Nanobody variants against a regulator of nucleoside diphosphate kinase

The surface covered by this nanobody, on the regulator of nucleoside diphosphate kinase from Pirellulaceae, was formed by several strands, their loops and a short stretch of helix. One part was polar and rich in glutamate, while another presented proline, valine and isoleucine side chains.

The target sequence: MFPPNITINKADQLRLLELLATEYKKVAGCKQHFIDLQNELRRAKLVELGQVPRDCVTMNSIVRLWDNENKESQTYTLVYPEYEDIKASRLSILSPIGTAILGSRVGDIVSWQVPIGQRHIKIEEVLYQPEREDKVA

The starting nanobody: QLQLQESGPGLVKPSETLSLTCTVSGGSMNPLLSAWGWIRQPPGKGLEWIGHIFTTGTAKYEPSLENRVTISVDTSKNQFSLKLSSVTAADTAVYYCARVDFIDAELHRGQGTLVTVSS

The two are predicted to dock like this:
């Protein structure tokens, strides 16, 4: 049991909880990573946009991930599902890896289950964070 | 649409090396967070993981096979391969190549090819 609360702004928390509620109504809505994300969102620490730590993975942030097993870094934008495009490195929040990285901090090791075992990656850098670019106004 | 096709000899003599190639078409092997693997199904048994490789050349193998197995990748040809040395009748199986997609946590395999070890 790892109880660190993720930090998220209220608008994204509400949008994500609503998105998950919609997914639960579908036949495939009982996936474990959806349950894990919902639990993290329910216990999340809500902050104002400028209060989110700079090294935190947030919605629409650009993050570099390090895979020590493969000896490579890869960069993704974490997006809502309607903007998913893996060829453009836009990773859906509803994917297993997307649910695993939201709210993680630089230096954290993130894990999720795949058919050949458990995968581990490190949050290497947050390259862009909408909360720090202050483009809302 | 990505497709995987196994090729290689269907008959291998005991003590020789089983050699298979997987050709990837309908896309490239330049995927984000994927591995390229080999699995097999011996007659009347379930699927057995053999190993996988990343396009960087890093490979992982089933420990019981590690001393006899080599998986290689050639991204310029969109191919990866399996070599299994010192085969016996126990290595007779349908061999499948596969893409393991870490993003959606799914395994996408080819049609399979039967390899029989017999004199």
């Amino acid at each position: 049991m790892f109880p660190p609360n993720i930090t998220i702004n209220k608008a994204d928390q509400l949008r994500l909880l609503e998105l998950l509620a919609t997914e639960y109504k579908k036949v495939a809505g009982c996936k474990q990573h959806f349950i894990d994300l919902q639990n993290e969102l329910r216990r999340a620490k809500l902050v104002e946009l400028g209060q989110v730590p700079r090294d935190c993975v947030t919605m629409n942030s650009i993050v570099r991930l390090w895979d020590n097993e493969n000896k490579e870094s890869q960069t993704y934008t974490l997006v809502y599902p309607e903007y998913e495009d893996i060829k453009a490195s836009r990773l859906s929040i509803l994917s297993p890896i997307g649910t695993a990285i939201l709210g993680s901090r630089v230096g954290d090791i993130v894990s999720w289950q795949v058919p050949i075992g458990q995968r581990h990656i490190k949050i290497e850098e947050v390259l862009y964070q909408p909360e720090r670019e202050d483009k809302v106004a | 649409q990505l497709q995987l096709q196994e090729s290689g000899p269907g008959l291998v003599k005991p003590s020789e090396t089983l050699s298979l190639t997987c050709t990837v078409s309908g896309g490239s092997m330049n995927p984000l967070l994927s591995a390229w693997g080999w699995i097999r199904q011996p007659p009347g048994k379930g699927l057995e993981w053999i190993g996988h490789i990343f396009t960087t050349g890093t490979a992982k193998y089933e420990p019981s096979l590690e001393n006899r197995v080599t998986i290689s990748v050639d991204t310029s040809k969109n191919q990866f391969s399996l070599k299994l040395s010192s085969v016996t009748a126990a290595d007779t199986a349908v061999y499948y190549c596969a893409r393991v997609d870490f993003i959606d946590a799914e395994l996408h395999r080819g049609q399979g090819t039967l390899v029989t070890v017999s004199s």

Residues were numbered sequentially along each chain, with no antibody numbering scheme. Every structure and every effect on binding described here came from computation, and none from experiment. Each variant was built on the best design so far, the incumbent, and compared with it.

The series began with Leu32Thr/Thr58Met. Leu32, in the nanobody's CDR1, rested against target Gln74, and Thr58, in CDR2, only grazed target Glu69 and Asn70. Computed binding went down sharply, and the starting design remained the incumbent. The variant could not be placed reliably on the target, so there were no new contacts to explain the loss or single out either substitution.

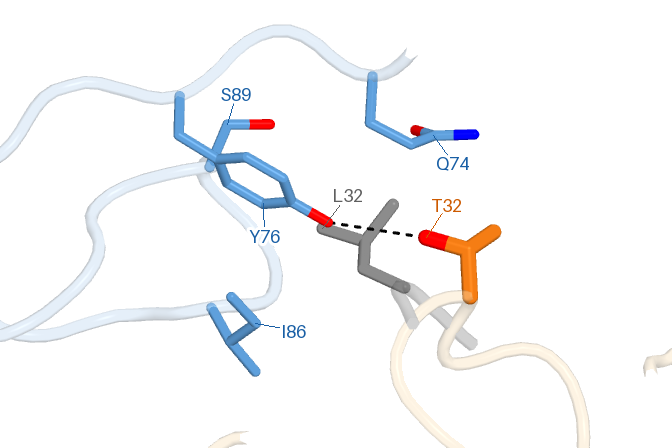
Leu32Thr is shown near target Gln74, Tyr76 and Ile86, with the old side chain gray, the new one orange and target residues blue. Dashes in these pictures mark polar contacts in a single prediction; only those that persist from model to model count as bonds in the text.

Leu32Phe/Thr58Arg replaced the same leucine at target Gln74 and the same threonine near target Glu69 and Asn70. Computed binding went up, and both substitutions were carried forward. Phe32 spread across target Leu65, Asp67, Gln74, Tyr76 and Ile121, while Arg58 lay against target Glu69. The broader packing may have helped, as may a positive side chain beside a glutamate, but their contributions could not be separated.

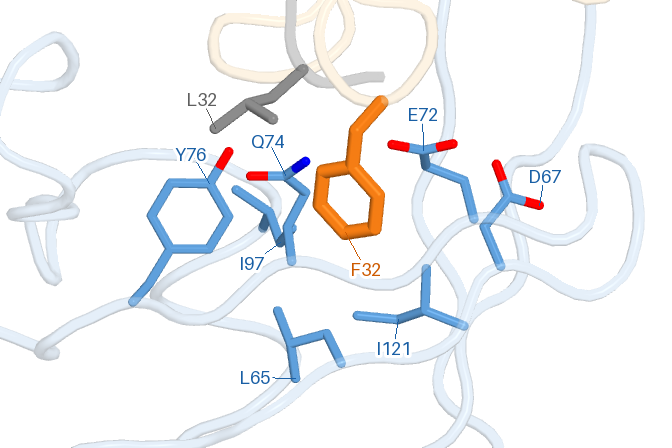
Leu32Phe is shown among target Leu65, Asp67, Gln74, Tyr76 and Ile121, with the old binder laid onto the new pose.

In CDR3, Val100Asp/Ala105Asp changed a valine that touched target Pro115 and Ile116 and an alanine that sat against target Pro96 and Val114. Computed binding fell a long way, and the pair was dropped. No dependable complex emerged. A likely reason was that carboxylates gave up favorable contact with water on approaching this nonpolar patch and received little in return.

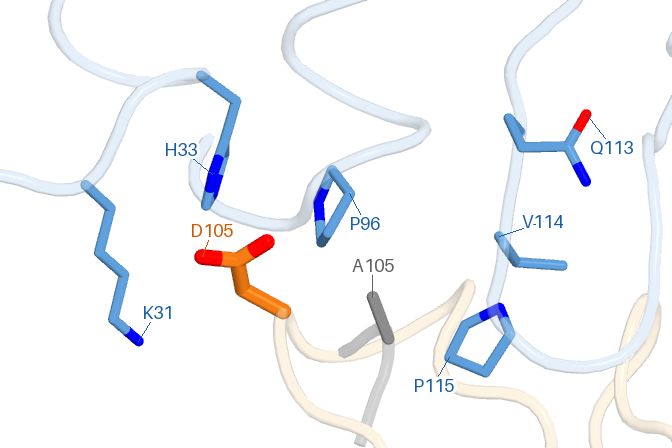
Ala105Asp is shown with target residues including Pro96, Gln113, Val114 and Pro115.

Next came Phe32Asn/Asp104His. Phe32 had its broad footprint around target Gln74 and Tyr76, whereas Asp104, in CDR3, merely brushed target Pro96. Computed binding rose, making this variant the incumbent. Asn32 made a backbone hydrogen bond to target Gln74, and His104 formed a hydrogen bond to target Glu84. Replacing an acid with a hydrogen bond donor near that glutamate plausibly helped, though it was not tested alone. The aromatic ring at position 32 was evidently dispensable in this combination.

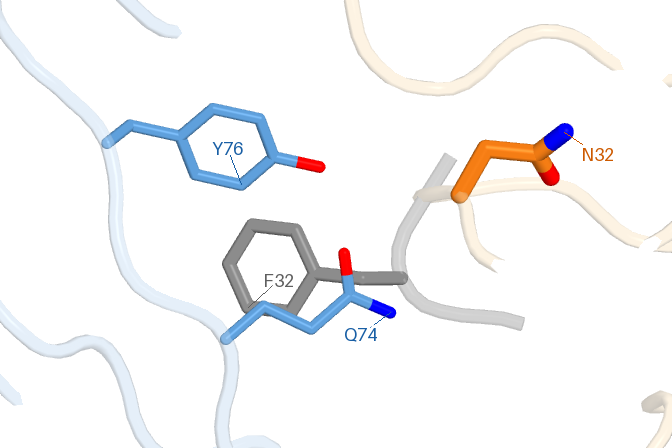
Phe32Asn is shown beside target Gln74 and Tyr76, with the old binder laid onto the new pose.

Ala105Asp was then made alone, at the alanine facing target Pro96 and Val114. It sent computed binding steeply down, and the alanine stayed. Although no trustworthy pose was obtained, the variant showed that this substitution sufficed for a large loss. The site probably could not accommodate aspartate's charge, its extra size, or both.

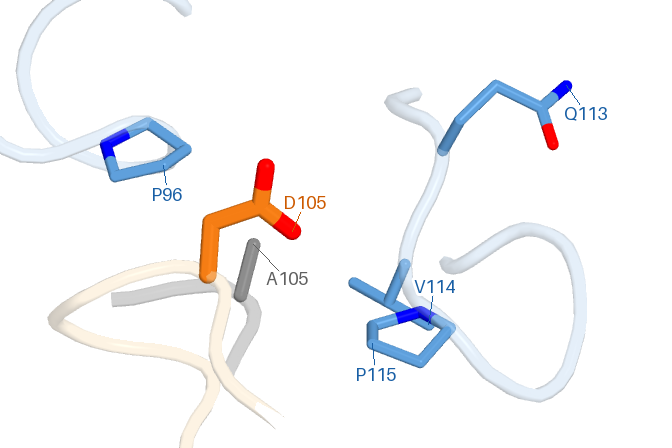
Ala105Asp is shown against target Pro96, Gln113, Val114 and Pro115.

Asn32Phe/Thr56Asn altered the asparagine whose backbone bonded to target Gln74, along with a CDR2 threonine that hydrogen bonded to target Asn70 and touched Glu72. Computed binding was essentially unchanged, so the incumbent stood. Phe32 recovered its wide footprint, and Asn56 hydrogen bonded to the side chain and backbone of target Glu69. Meanwhile, binder Arg58 lost contact with target Asn70, and binder Ile103 with target Ile86. The gains and losses may have cancelled.

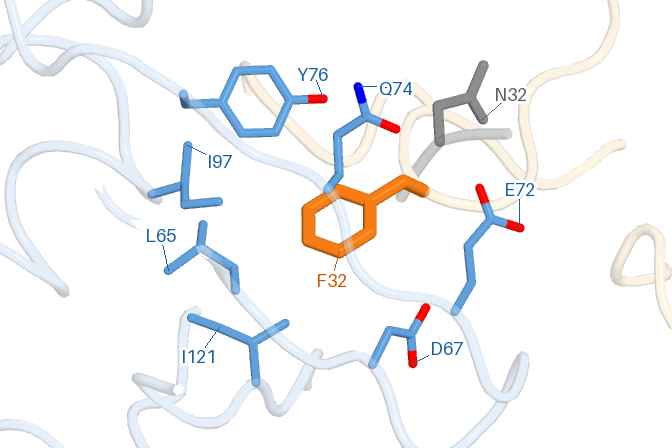
Asn32Phe is shown among target Leu65, Asp67, Gln74, Tyr76 and Ile121, with the old binder laid onto the new pose.

Ala35Arg/Ala105Tyr exchanged two alanines, the first in CDR1 and only just reaching target Ile116, the second lying on target Pro96 and Val114. There was a large drop in computed binding, and neither substitution was kept. The complex could not be modelled with confidence. Crowding was a reasonable guess, since both replacements were much larger than alanine, but either could have been responsible.

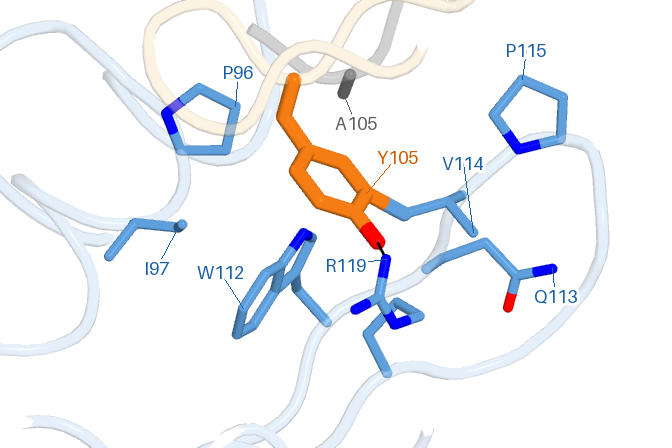
Ala105Tyr is shown with target Pro96, Ile97, Trp112, Val114 and their neighbors.

Thr56Ser/Ala105Ser put serine in place of the threonine at target Asn70 and Glu72 and the alanine at target Pro96 and Val114. Computed binding went down, leaving the incumbent in place. Ser56 hydrogen bonded to both the side chain and backbone of target Asn70 but no longer touched Glu72. Ser105 kept the alanine's contacts and added a hydrogen bond to the backbone of target Gln113. The added bonds perhaps failed to repay the lost packing at 56 or the cost of removing a hydroxyl from water at 105.

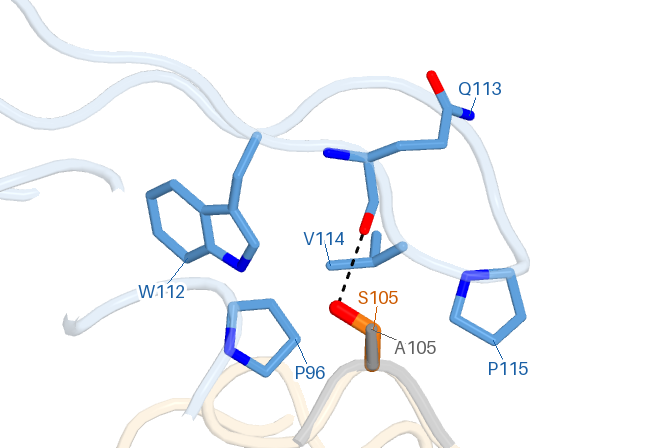
Ala105Ser is shown near target Pro96, Gln113 and Val114.

In Thr56Lys/His104Ile, both original residues made hydrogen bonds, Thr56 to target Asn70 and His104 to target Glu84. Computed binding dropped far below that of the incumbent, which was retained. Both bonds were gone: Lys56 simply leaned on target Glu72, and Ile104 scarcely reached target Pro96. Binder Arg58 also left target Asn70 for Glu69 and came close to the like charge of Lys71. The missing bonds and this repulsion probably shared the blame.

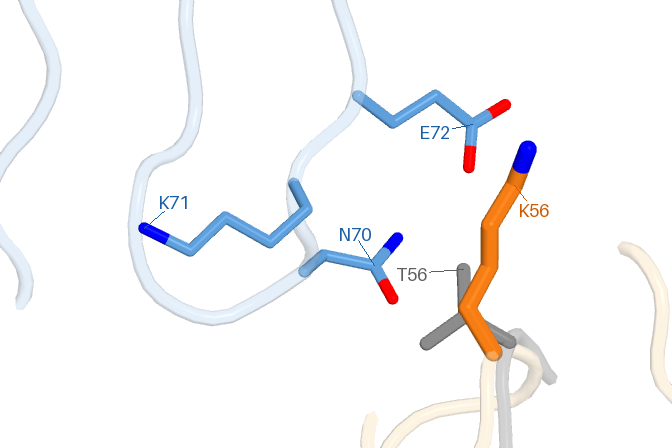
Thr56Lys is shown beside target Asn70, Lys71 and Glu72.

Lys60His/Phe102Tyr involved a CDR2 lysine in a salt bridge with target Glu69 and a CDR3 phenylalanine that lay against target Val114, Ile116 and Arg119, its backbone bonded to Trp112. Computed binding held about level, and the pair was not adopted. His60 touched target Glu69 and bonded to its backbone, while Tyr102 kept the old contacts except that with Ile116. New hydrogen bonds, including those from binder His52 to target Glu69 and from binder Arg58 to the backbone of target Asn70, may have offset the lost salt bridge.

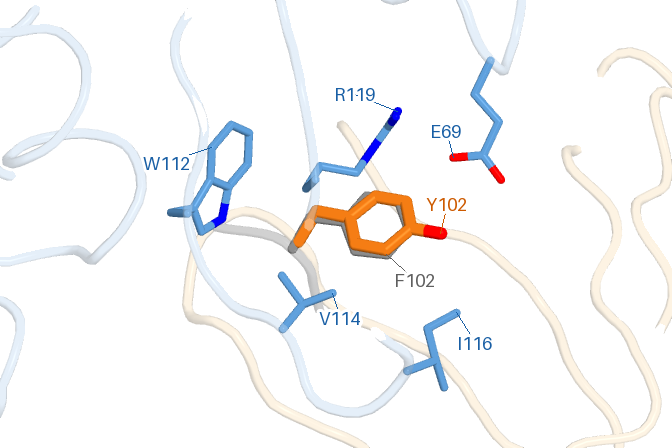
Phe102Tyr is shown with target Glu69, Trp112, Val114, Ile116 and Arg119.

Leu107Phe changed a CDR3 leucine resting on target Pro115. With this single substitution computed binding declined, so the leucine remained. Phe107 touched the same proline, and the contacts therefore did not explain the difference. A branched side chain may simply have fitted better than a flat ring.

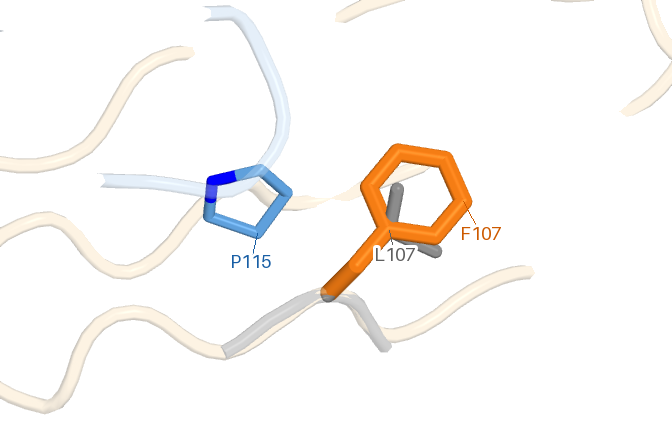
Leu107Phe is shown next to target Pro115.

Val100Leu added a carbon to the side chain that contacted target Pro115 and Ile116. Computed binding went up, and Leu100 joined the incumbent. It packed against Ile116 but no longer Pro115, and binder His52 lost its own contact with Ile116. In CDR1, Pro31 gained a backbone hydrogen bond to target Gln74, and Asn32 now bonded to target Tyr76 and touched Ile86. The longer side chain may have let the whole nanobody settle somewhat differently, with benefits away from the substitution itself.

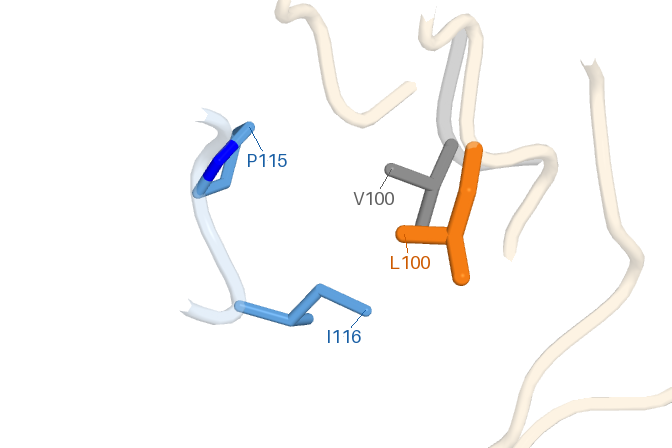
Val100Leu is shown with target Pro115 and Ile116.

Asn32Trp replaced the asparagine now engaged with target Tyr76 and Ile86. Computed binding hardly moved, and the asparagine was kept. Trp32 lay against target Ile86 and Lys87 without the bond to Tyr76, and binder Ile103 lost a backbone hydrogen bond with target Ile97. The added packing seemed roughly to balance the lost bonds.

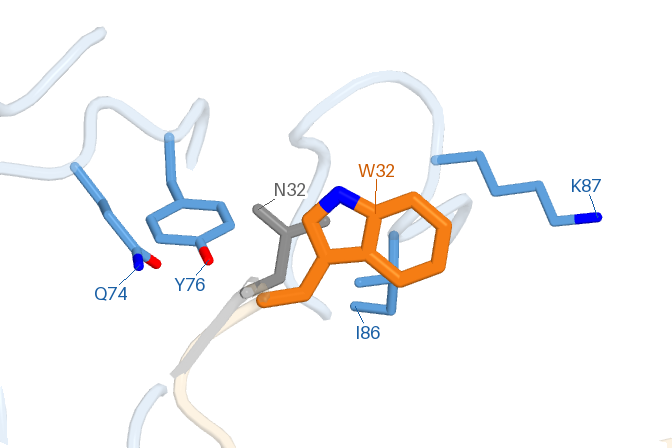
Asn32Trp is shown among target Gln74, Tyr76, Ile86 and Lys87.

Leu33Asp changed the neighboring CDR1 residue, whose side chain rested on target Tyr76 and whose backbone bonded to target Gln74. The fall in computed binding was large, and the substitution was discarded. No reliable bound structure was available, but a short, charged side chain was presumably a poor replacement for leucine against an aromatic ring.

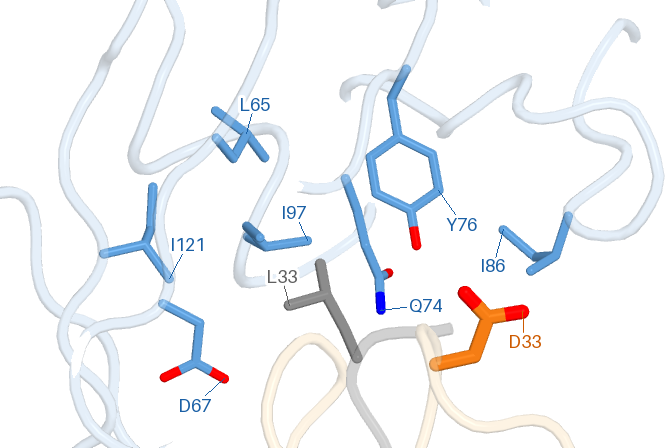
Leu33Asp is shown near target Asp67, Gln74, Tyr76 and Ile86, with the variant laid onto the earlier design's pose.

Leu100Trp exchanged the leucine on target Ile116 for tryptophan. Computed binding went down heavily, and the incumbent was unchanged. The variant's placement on the target was too uncertain to interpret. Since leucine had outperformed valine here, the simplest inference was that the site had room for a little more side chain but not for an indole.

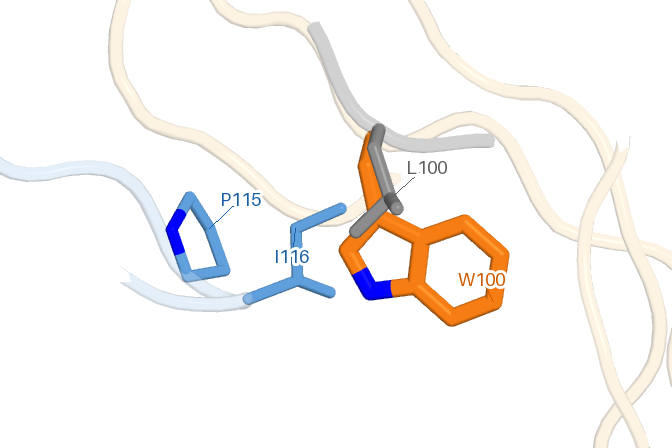
Leu100Trp is shown with target Pro115 and Ile116.

The best design overall therefore carried Leu32Asn/Thr58Arg/Val100Leu/Asp104His. Its computed binding was far above that of the starting nanobody, and its interface was predicted with confidence.

Its sequence: QLQLQESGPGLVKPSETLSLTCTVSGGSMNPNLSAWGWIRQPPGKGLEWIGHIFTTGRAKYEPSLENRVTISVDTSKNQFSLKLSSVTAADTAVYYCARLDFIHAELHRGQGTLVTVSS

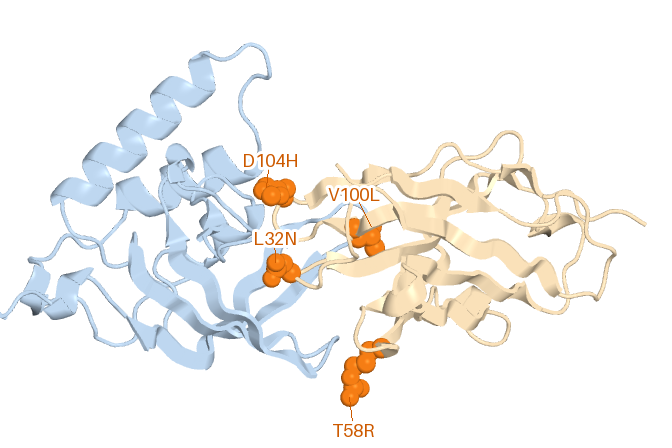
The whole final complex is shown with the target pale blue, the binder pale orange and the side chains that differ from the start as orange spheres.

Taken together, the predictions favored a closely fitted, largely nonpolar CDR3. That meant Leu100 on target Ile116, a small Ala105 on target Pro96 and Val114, and Leu107 on target Pro115. Aromatic Phe102 and aliphatic Ile103 added packing and backbone hydrogen bonds, although Ile103 was never varied. In CDR1, leucine at 33 suited target Tyr76, while position 32 was more permissive, with asparagine, phenylalanine and tryptophan all appearing in competitive designs.

Toward the polar surface, the predictions favored hydrogen bonding partners: Thr56 and Arg58 at target Asn70, and His104 at target Glu84, though the evidence for each came from paired substitutions. They argued against aspartate at binder positions 33 and 105, tryptophan at 100 and phenylalanine at 107, and every variant that replaced Ala105 had lower computed binding.